Recognition of an insect 10 kDa heat shock protein by a helical minibinder

The target was the mitochondrial 10 kDa heat shock protein from Neoptera, a co-chaperonin that assists protein folding. The site consisted mostly of loops, with a few strand residues, and mixed nonpolar side chains with charged ones.

Target sequence: MATPVAIVAKRLIPLFDRVLIQRAEAITKTRGGIVIPEKAQAKVLRGTVVAVGPGARNEKGEHVPLSVKVGDQVLLPEYGGAKVELEENSEFHLFRESDILAKIES

Starting binder, 80 residues: SRERRRRRRRLVRKALRRARRNPDDEDVVAVAAVIALRLMGELMSEERVERVVREFEGNEERAAEIAMRALEELEERLSQ

Here is the predicted structure of the unmutated complex.
């Protein structure tokens, strides 16, 4: 259960209604190791929720829990999000919950 | 290791510079906060991290100030 990735995720704390997403990595090499030029890489529209904030406060001052949770697969807008550099060659982005397009059911 | 400490110091300095230049940009501030809390979790006690998290939650309008202060604390520790 305690993989290195899972342990790292416990220390990622987005603020309020923000959600930390790891986008799927673009395919940069073929099976034989040939590097795919950046212009030919497909634009990635999917990601995995890595951490969630506590939610925005309502009029009573209570946090409204987010509709997504760690581990969910989500569909993301073509643009947006704020890139977070946490590890080399990782694609972490911070989105507001309201900007996430959909949860993807498995 | 000395190399890991140098990498962390560069990350902190970059995040701090961006936050200082763009304190009203909610995305920049949110990124700075995540970086600060992540590194504090690696370098400081859980009690210290929890205190900073509570400070963010109680002071939304001061998030940039809180994030920059946390990053400055980290920069000092990583310079030792």
């Amino acid at each position: 259960m305690a993989t290195p990735v899972a342990i790292v995720a416990k220390r990622l704390i987005p603020l309020f209604d923000r959600v930390l997403i790891q986008r799927a990595e673009a395919i940069t090499k073929t099976r034989g190791g040939i590097v795919i030029p950046e212009k030919a890489q497909a634009k990635v529209l999917r990601g995995t929720v890595v951490a969630v904030g506590p939610g925005a406060r309502n009029e009573k001052g209570e946090h409204v829990p987010l509709s997504v949770k760690v581990g969910d697969q989500v569909l993301l807008p073509e643009y947006g999000g704020a890139k977070v550099e946490l590890e080399e060659n990782s694609e972490f982005h911070l989105f507001r919950e309201s900007d996430i397009l959909a949860k993807i059911e498995s | 290791s000395r190399e890991r400490r140098r990498r962390r110091r560069r990350l902190v300095r970059k995040a701090l510079r961006r936050a200082r230049r763009n304190p009203d940009d909610e995305d920049v501030v949110a990124v700075a906060a995540v970086i600060a809390l992540r590194l504090m979790g690696e370098l400081m006690s859980e009690e210290r991290v929890e205190r900073v998290v509570r400070e963010f939650e109680g002071n939304e309008e001061r998030a940039a100030e809180i994030a920059m202060r946390a990053l400055e604390e980290l920069e000092e520790r990583l310079s030792q």

The binder's second helix lay across the site, flanked by its first and third. Each trial mutated the template, meaning the best design so far. All structures and binding effects were computed, not measured.

The first trial made E46V in the third helix, where the glutamate had lain against target R11 in a salt bridge. The mutation was predicted to hurt binding. No reliable pose emerged, and the lost charge pair was a plausible cause.

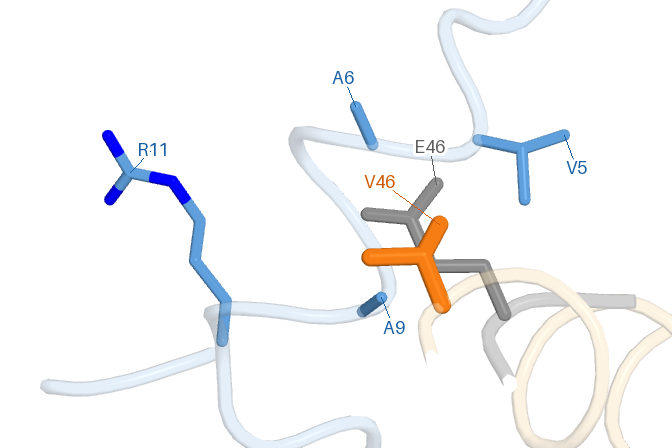
E46V near target V5, A6, A9 and R11, with the old side chain gray, the new one orange and target residues blue. These views use one predicted model apiece and draw its polar contacts as dashes; the description keeps to bonds found in a majority of the models.

E46D shortened the same partner of target R11 while keeping its charge. Predicted affinity was compromised. The aspartate retained the salt bridge but no longer packed against the arginine, and binder L37 lost contact with target I13, suggesting that reach mattered as well as charge.

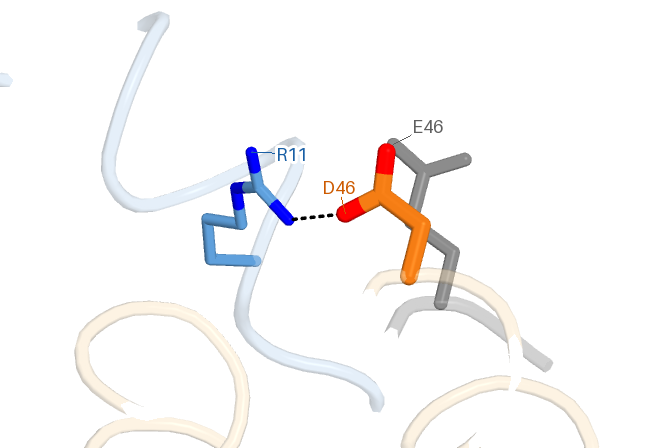
E46D beside target R11.

E60P replaced a binder loop residue that rested on target F16. The variant was expected to bind more loosely than the template. Its placement was uncertain, though proline may have restricted the loop unfavorably.

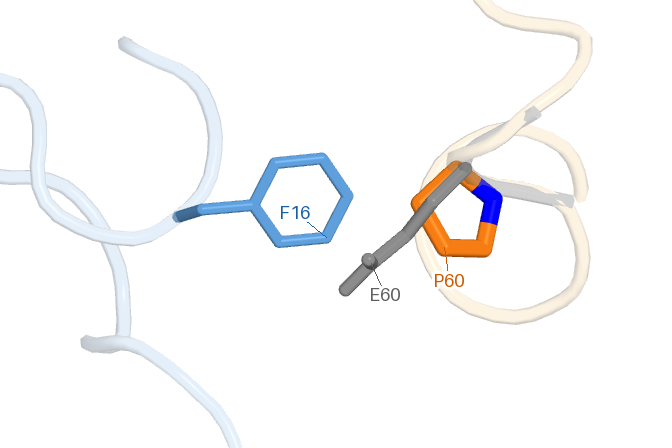
E60P, overlaid on the template's pose, beside target F16.

F56E put an acid in the third helix where a ring had covered target L15. This was predicted to hurt binding greatly. The complex could not be modelled with confidence, but a carboxylate would be a poor partner for leucine.

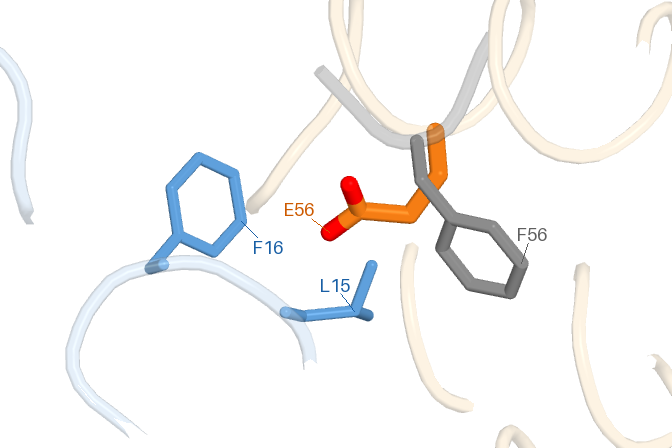
F56E with target L15 and F16.

E26Y and A33P changed the second helix at a salt bridge to target R96 and a contact with target L15, respectively. Computed affinity was severely compromised, and no dependable pose was found. Either the lost charge or proline's disruption of helical hydrogen bonding could have been responsible.

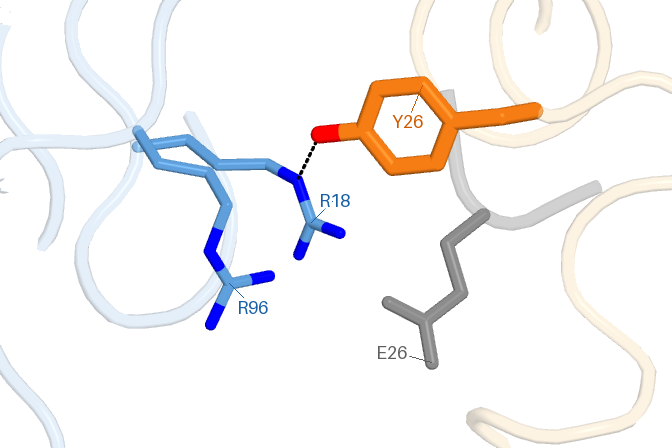
E26Y with target R18 and R96.

The next trial paired G41I, at a second-helix glycine that grazed target R11, with E46D at that arginine's salt-bridge partner. Binding was modelled as far looser than the template's, with the geometry unresolved. Since E46D alone had cost less, the added bulk of isoleucine probably contributed.

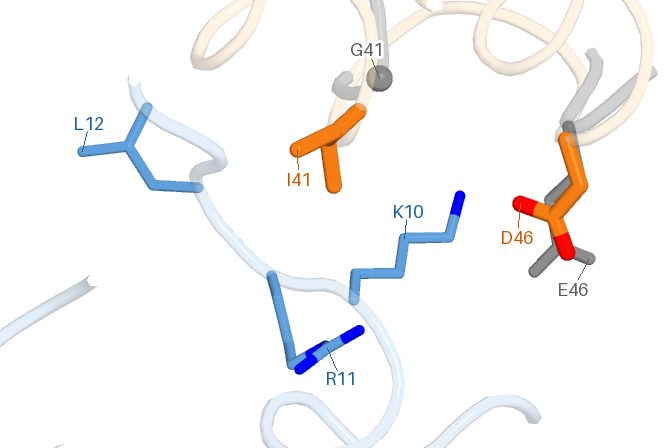
G41I and E46D with target K10, R11 and L12.

L37W enlarged a second-helix leucine that sat against target I13. The mutation was predicted to impair binding. No clear arrangement emerged, and the indole may have fitted poorly into the leucine's space.

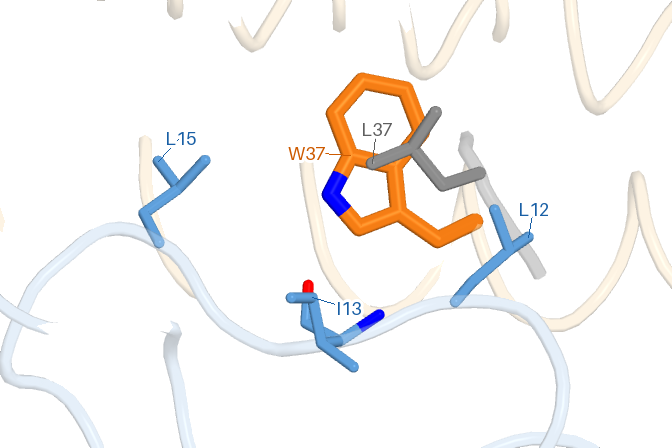
L37W with target L12, I13 and L15.

R7N altered a first-helix residue that skimmed target E88, while D27R reversed a second-helix charge that paired with target R18 and lay against A82. Predicted affinity fell sharply. The pose was uncertain; repulsion from target R18 was a reasonable explanation, although neither mutation was tested alone.

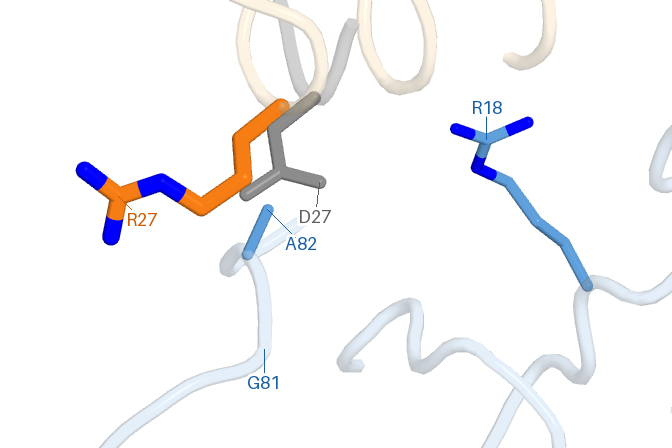
D27R with target R18, G81 and A82.

R38Y replaced the second-helix arginine lying on target L12. The variant was predicted to hold less tightly than the template. Its contacts could not be established, but a rigid ring may have been unable to follow the surface as arginine did.

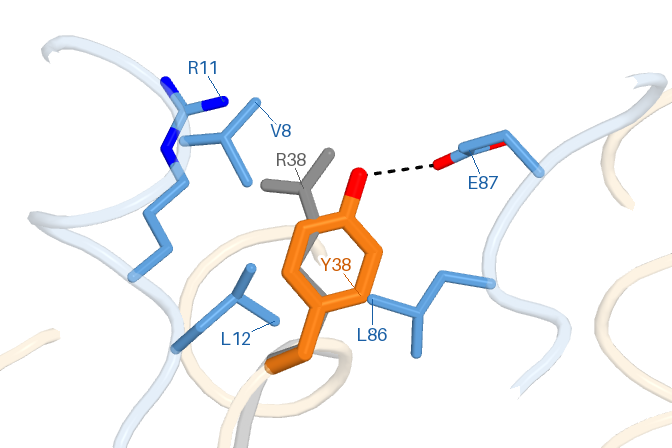
R38Y with target V8, R11, L12, L86 and E87.

L11E changed a first-helix leucine in marginal contact with target E85, and E26D shortened the binder's link to target R96. Together they were computed to hurt binding badly, leaving no trustworthy pose. Repulsion between acids, reduced salt-bridge reach, or both might have accounted for this.

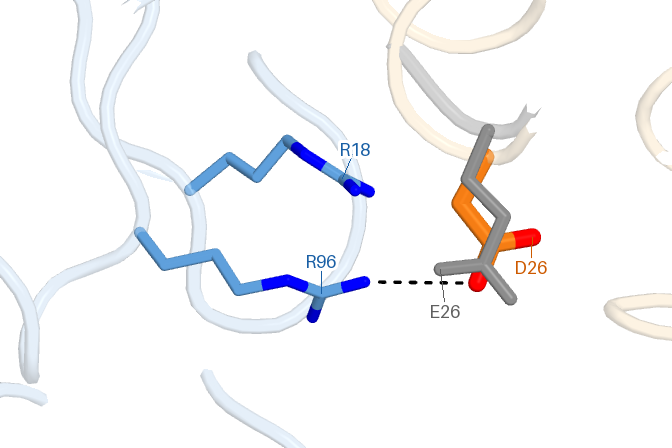
E26D with target R18 and R96.

L37F placed a phenyl ring where leucine had met target I13. Modelled affinity was severely compromised, and the binder could not be placed reliably. The larger tryptophan had done less harm, so shape seemed to matter beyond size alone.

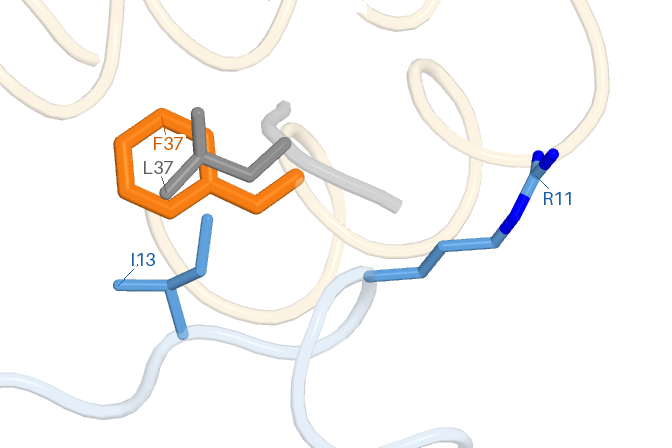
L37F with target R11 and I13.

E26N neutralized the second-helix acid paired with target R96, and A30P replaced an alanine one turn along that lay against target R18. The variant was predicted to bind much more loosely than the template. No credible pose was obtained; the missing charge, a helix distorted by proline, or both may have been to blame.

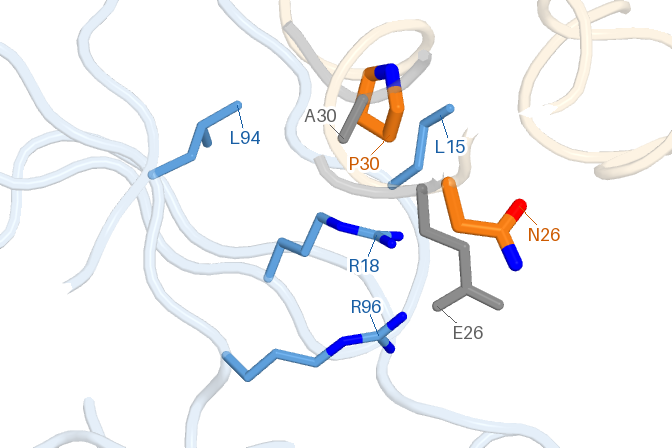
A30P and E26N with target L15, R18, L94 and R96.

F56W enlarged the third-helix ring that covered target L15. The mutation was computed to weaken binding greatly. Its contacts remained uncertain, but together with F56E the result suggested that this position needed both the nonpolar character and the dimensions of phenylalanine.

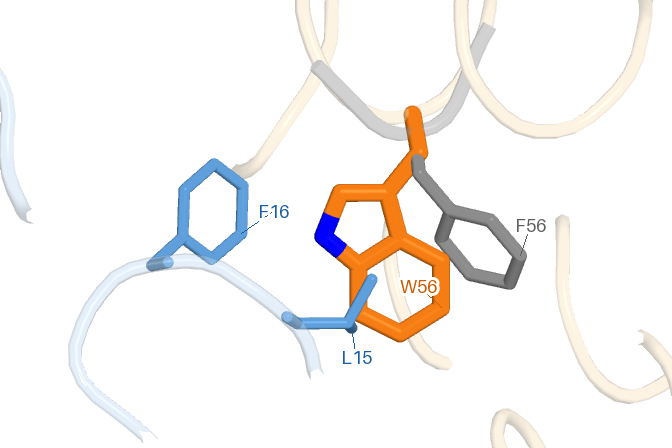
F56W, overlaid on the template's pose, with target L15 and F16.

L37E and E46D changed the binder's contacts with target I13 and R11, respectively. Expected affinity dropped steeply. No firm structure resulted, but the loss exceeded that of E46D alone, perhaps reflecting the cost of burying a charge beside isoleucine.

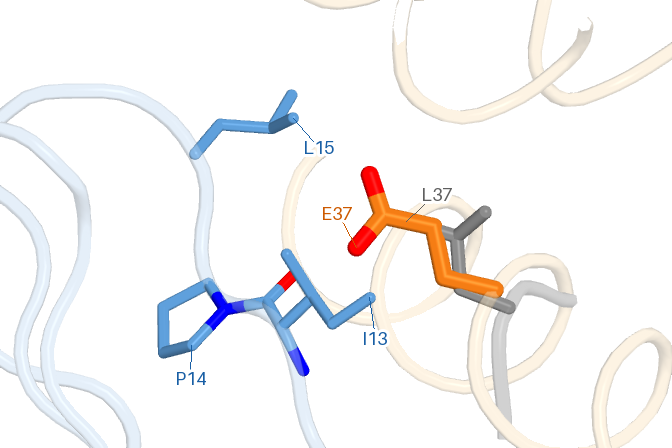
L37E, overlaid on the template's pose, with target I13, P14 and L15.

A30E enlarged a second-helix alanine tucked against target R18, while V53A trimmed a third-helix valine on target I13. The combination was predicted to bind far less tightly than the template. Its pose remained unsettled, and possible crowding by the glutamate could not be separated from lost nonpolar contact.

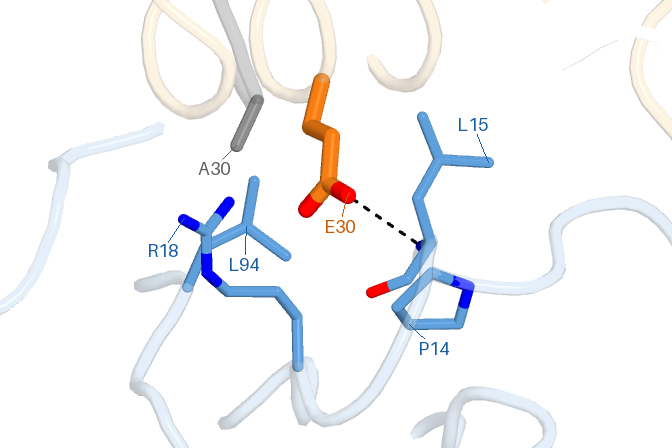
A30E with target P14, L15, R18 and L94.

I35Y and L37Q came together in the second helix, where the isoleucine had brushed target V84 and L86 and the leucine had rested on target I13. The pair was predicted to help binding greatly, and this design became the template. Binder Y35 lay across target V84, E85 and L86 and hydrogen-bonded to the E85 backbone, while binder Q37 hydrogen-bonded to the backbone of target I13.

The pose also shifted. Binder R7 and E50 gained salt bridges to target E85 and R11, respectively, and binder V34 met target L12. Binder K14 lost its bridge to target E85, while binder A30 and R38 left target R18 and L12. Loops often expose backbone groups that lack partners within the protein, which may explain why tyrosine and glutamine suited this site, although neither could be credited separately.

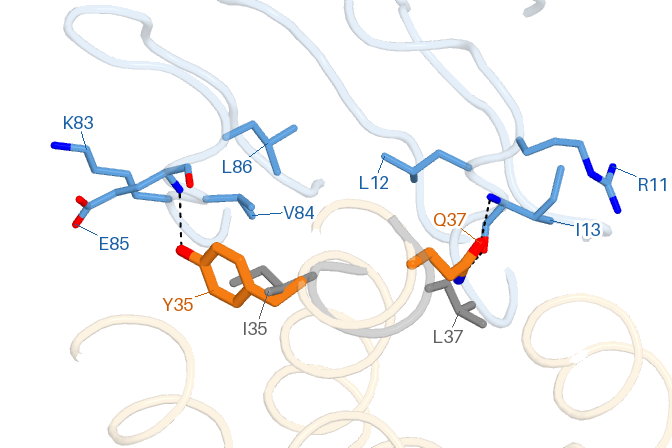
I35Y and L37Q with target R11, L12, I13, K83, V84, E85 and L86.

E57M replaced a third-helix glutamate in glancing contact with target I13 and target R57. Predicted affinity improved, and the mutation joined I35Y and L37Q in the template. The methionine settled against target I13 and P54, where a flexible nonpolar chain probably matched the surface better than a carboxylate had.

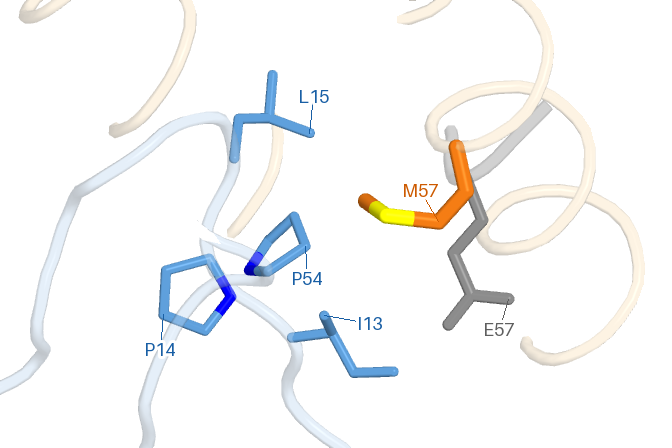
E57M with target I13, P14, L15 and P54.

M57A put alanine in place of that methionine on target I13 and P54. The variant was expected to bind far more loosely than the template, so methionine was kept. The alanine only grazed target I13, and a new contact between binder V34 and target L86 apparently did not compensate. The benefit of methionine therefore seemed to come from filling space, beyond simply removing a charge.

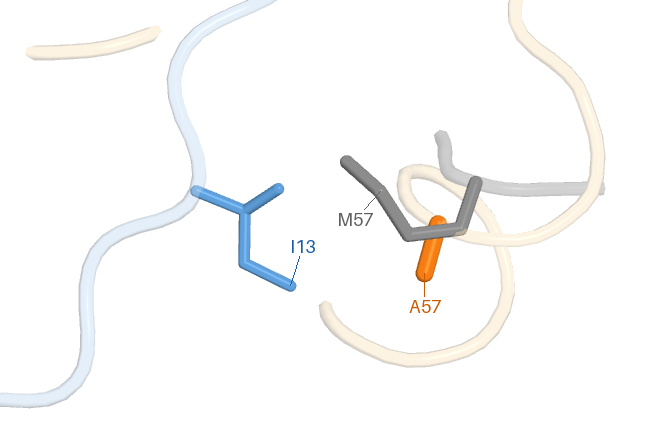
M57A beside target I13, with the template overlaid on the variant's pose.

The best design carried I35Y, L37Q and E57M. Its interface was modelled with confidence, and it was predicted to bind far better than the starting binder.

Final binder sequence: SRERRRRRRRLVRKALRRARRNPDDEDVVAVAAVYAQRLMGELMSEERVERVVREFMGNEERAAEIAMRALEELEERLSQ

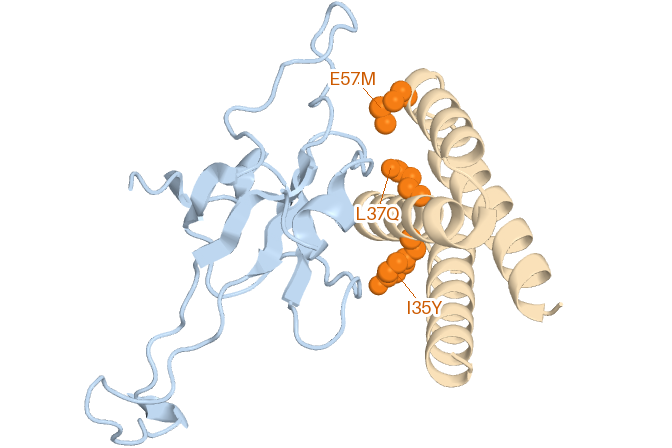
The final complex, with the target pale blue, the binder pale orange and the side chains changed by I35Y, L37Q and E57M as orange spheres.

The predictions favored a binder that combined closely fitted nonpolar contacts with hydrogen bonds to the target's loop backbone. In the final model, binder V53 and M57 covered target I13, with the long methionine also reaching target P54. Binder A33 and F56 met target L15, and binder V31 and V34 met target V84 and L94, respectively. Tyrosine at binder position 35, glutamine at 37 and arginine at 38 bonded to the backbone of target E85, I13 and L86. Acids complemented the target's arginines, with binder E26 and D27 at target R18 and binder E60 at target R57.

The predictions also favored keeping glutamate at binder position 46, although it was varied only before the pose shifted. They argued against rings at binder positions 37 and 38, an acid or a larger ring at 56, alanine at 57 and proline at 60. With less certainty, because these mutations came in pairs, they disfavored prolines in the second helix, loss of the acids at 26 and 27, a negative charge at 37 and added bulk at 41.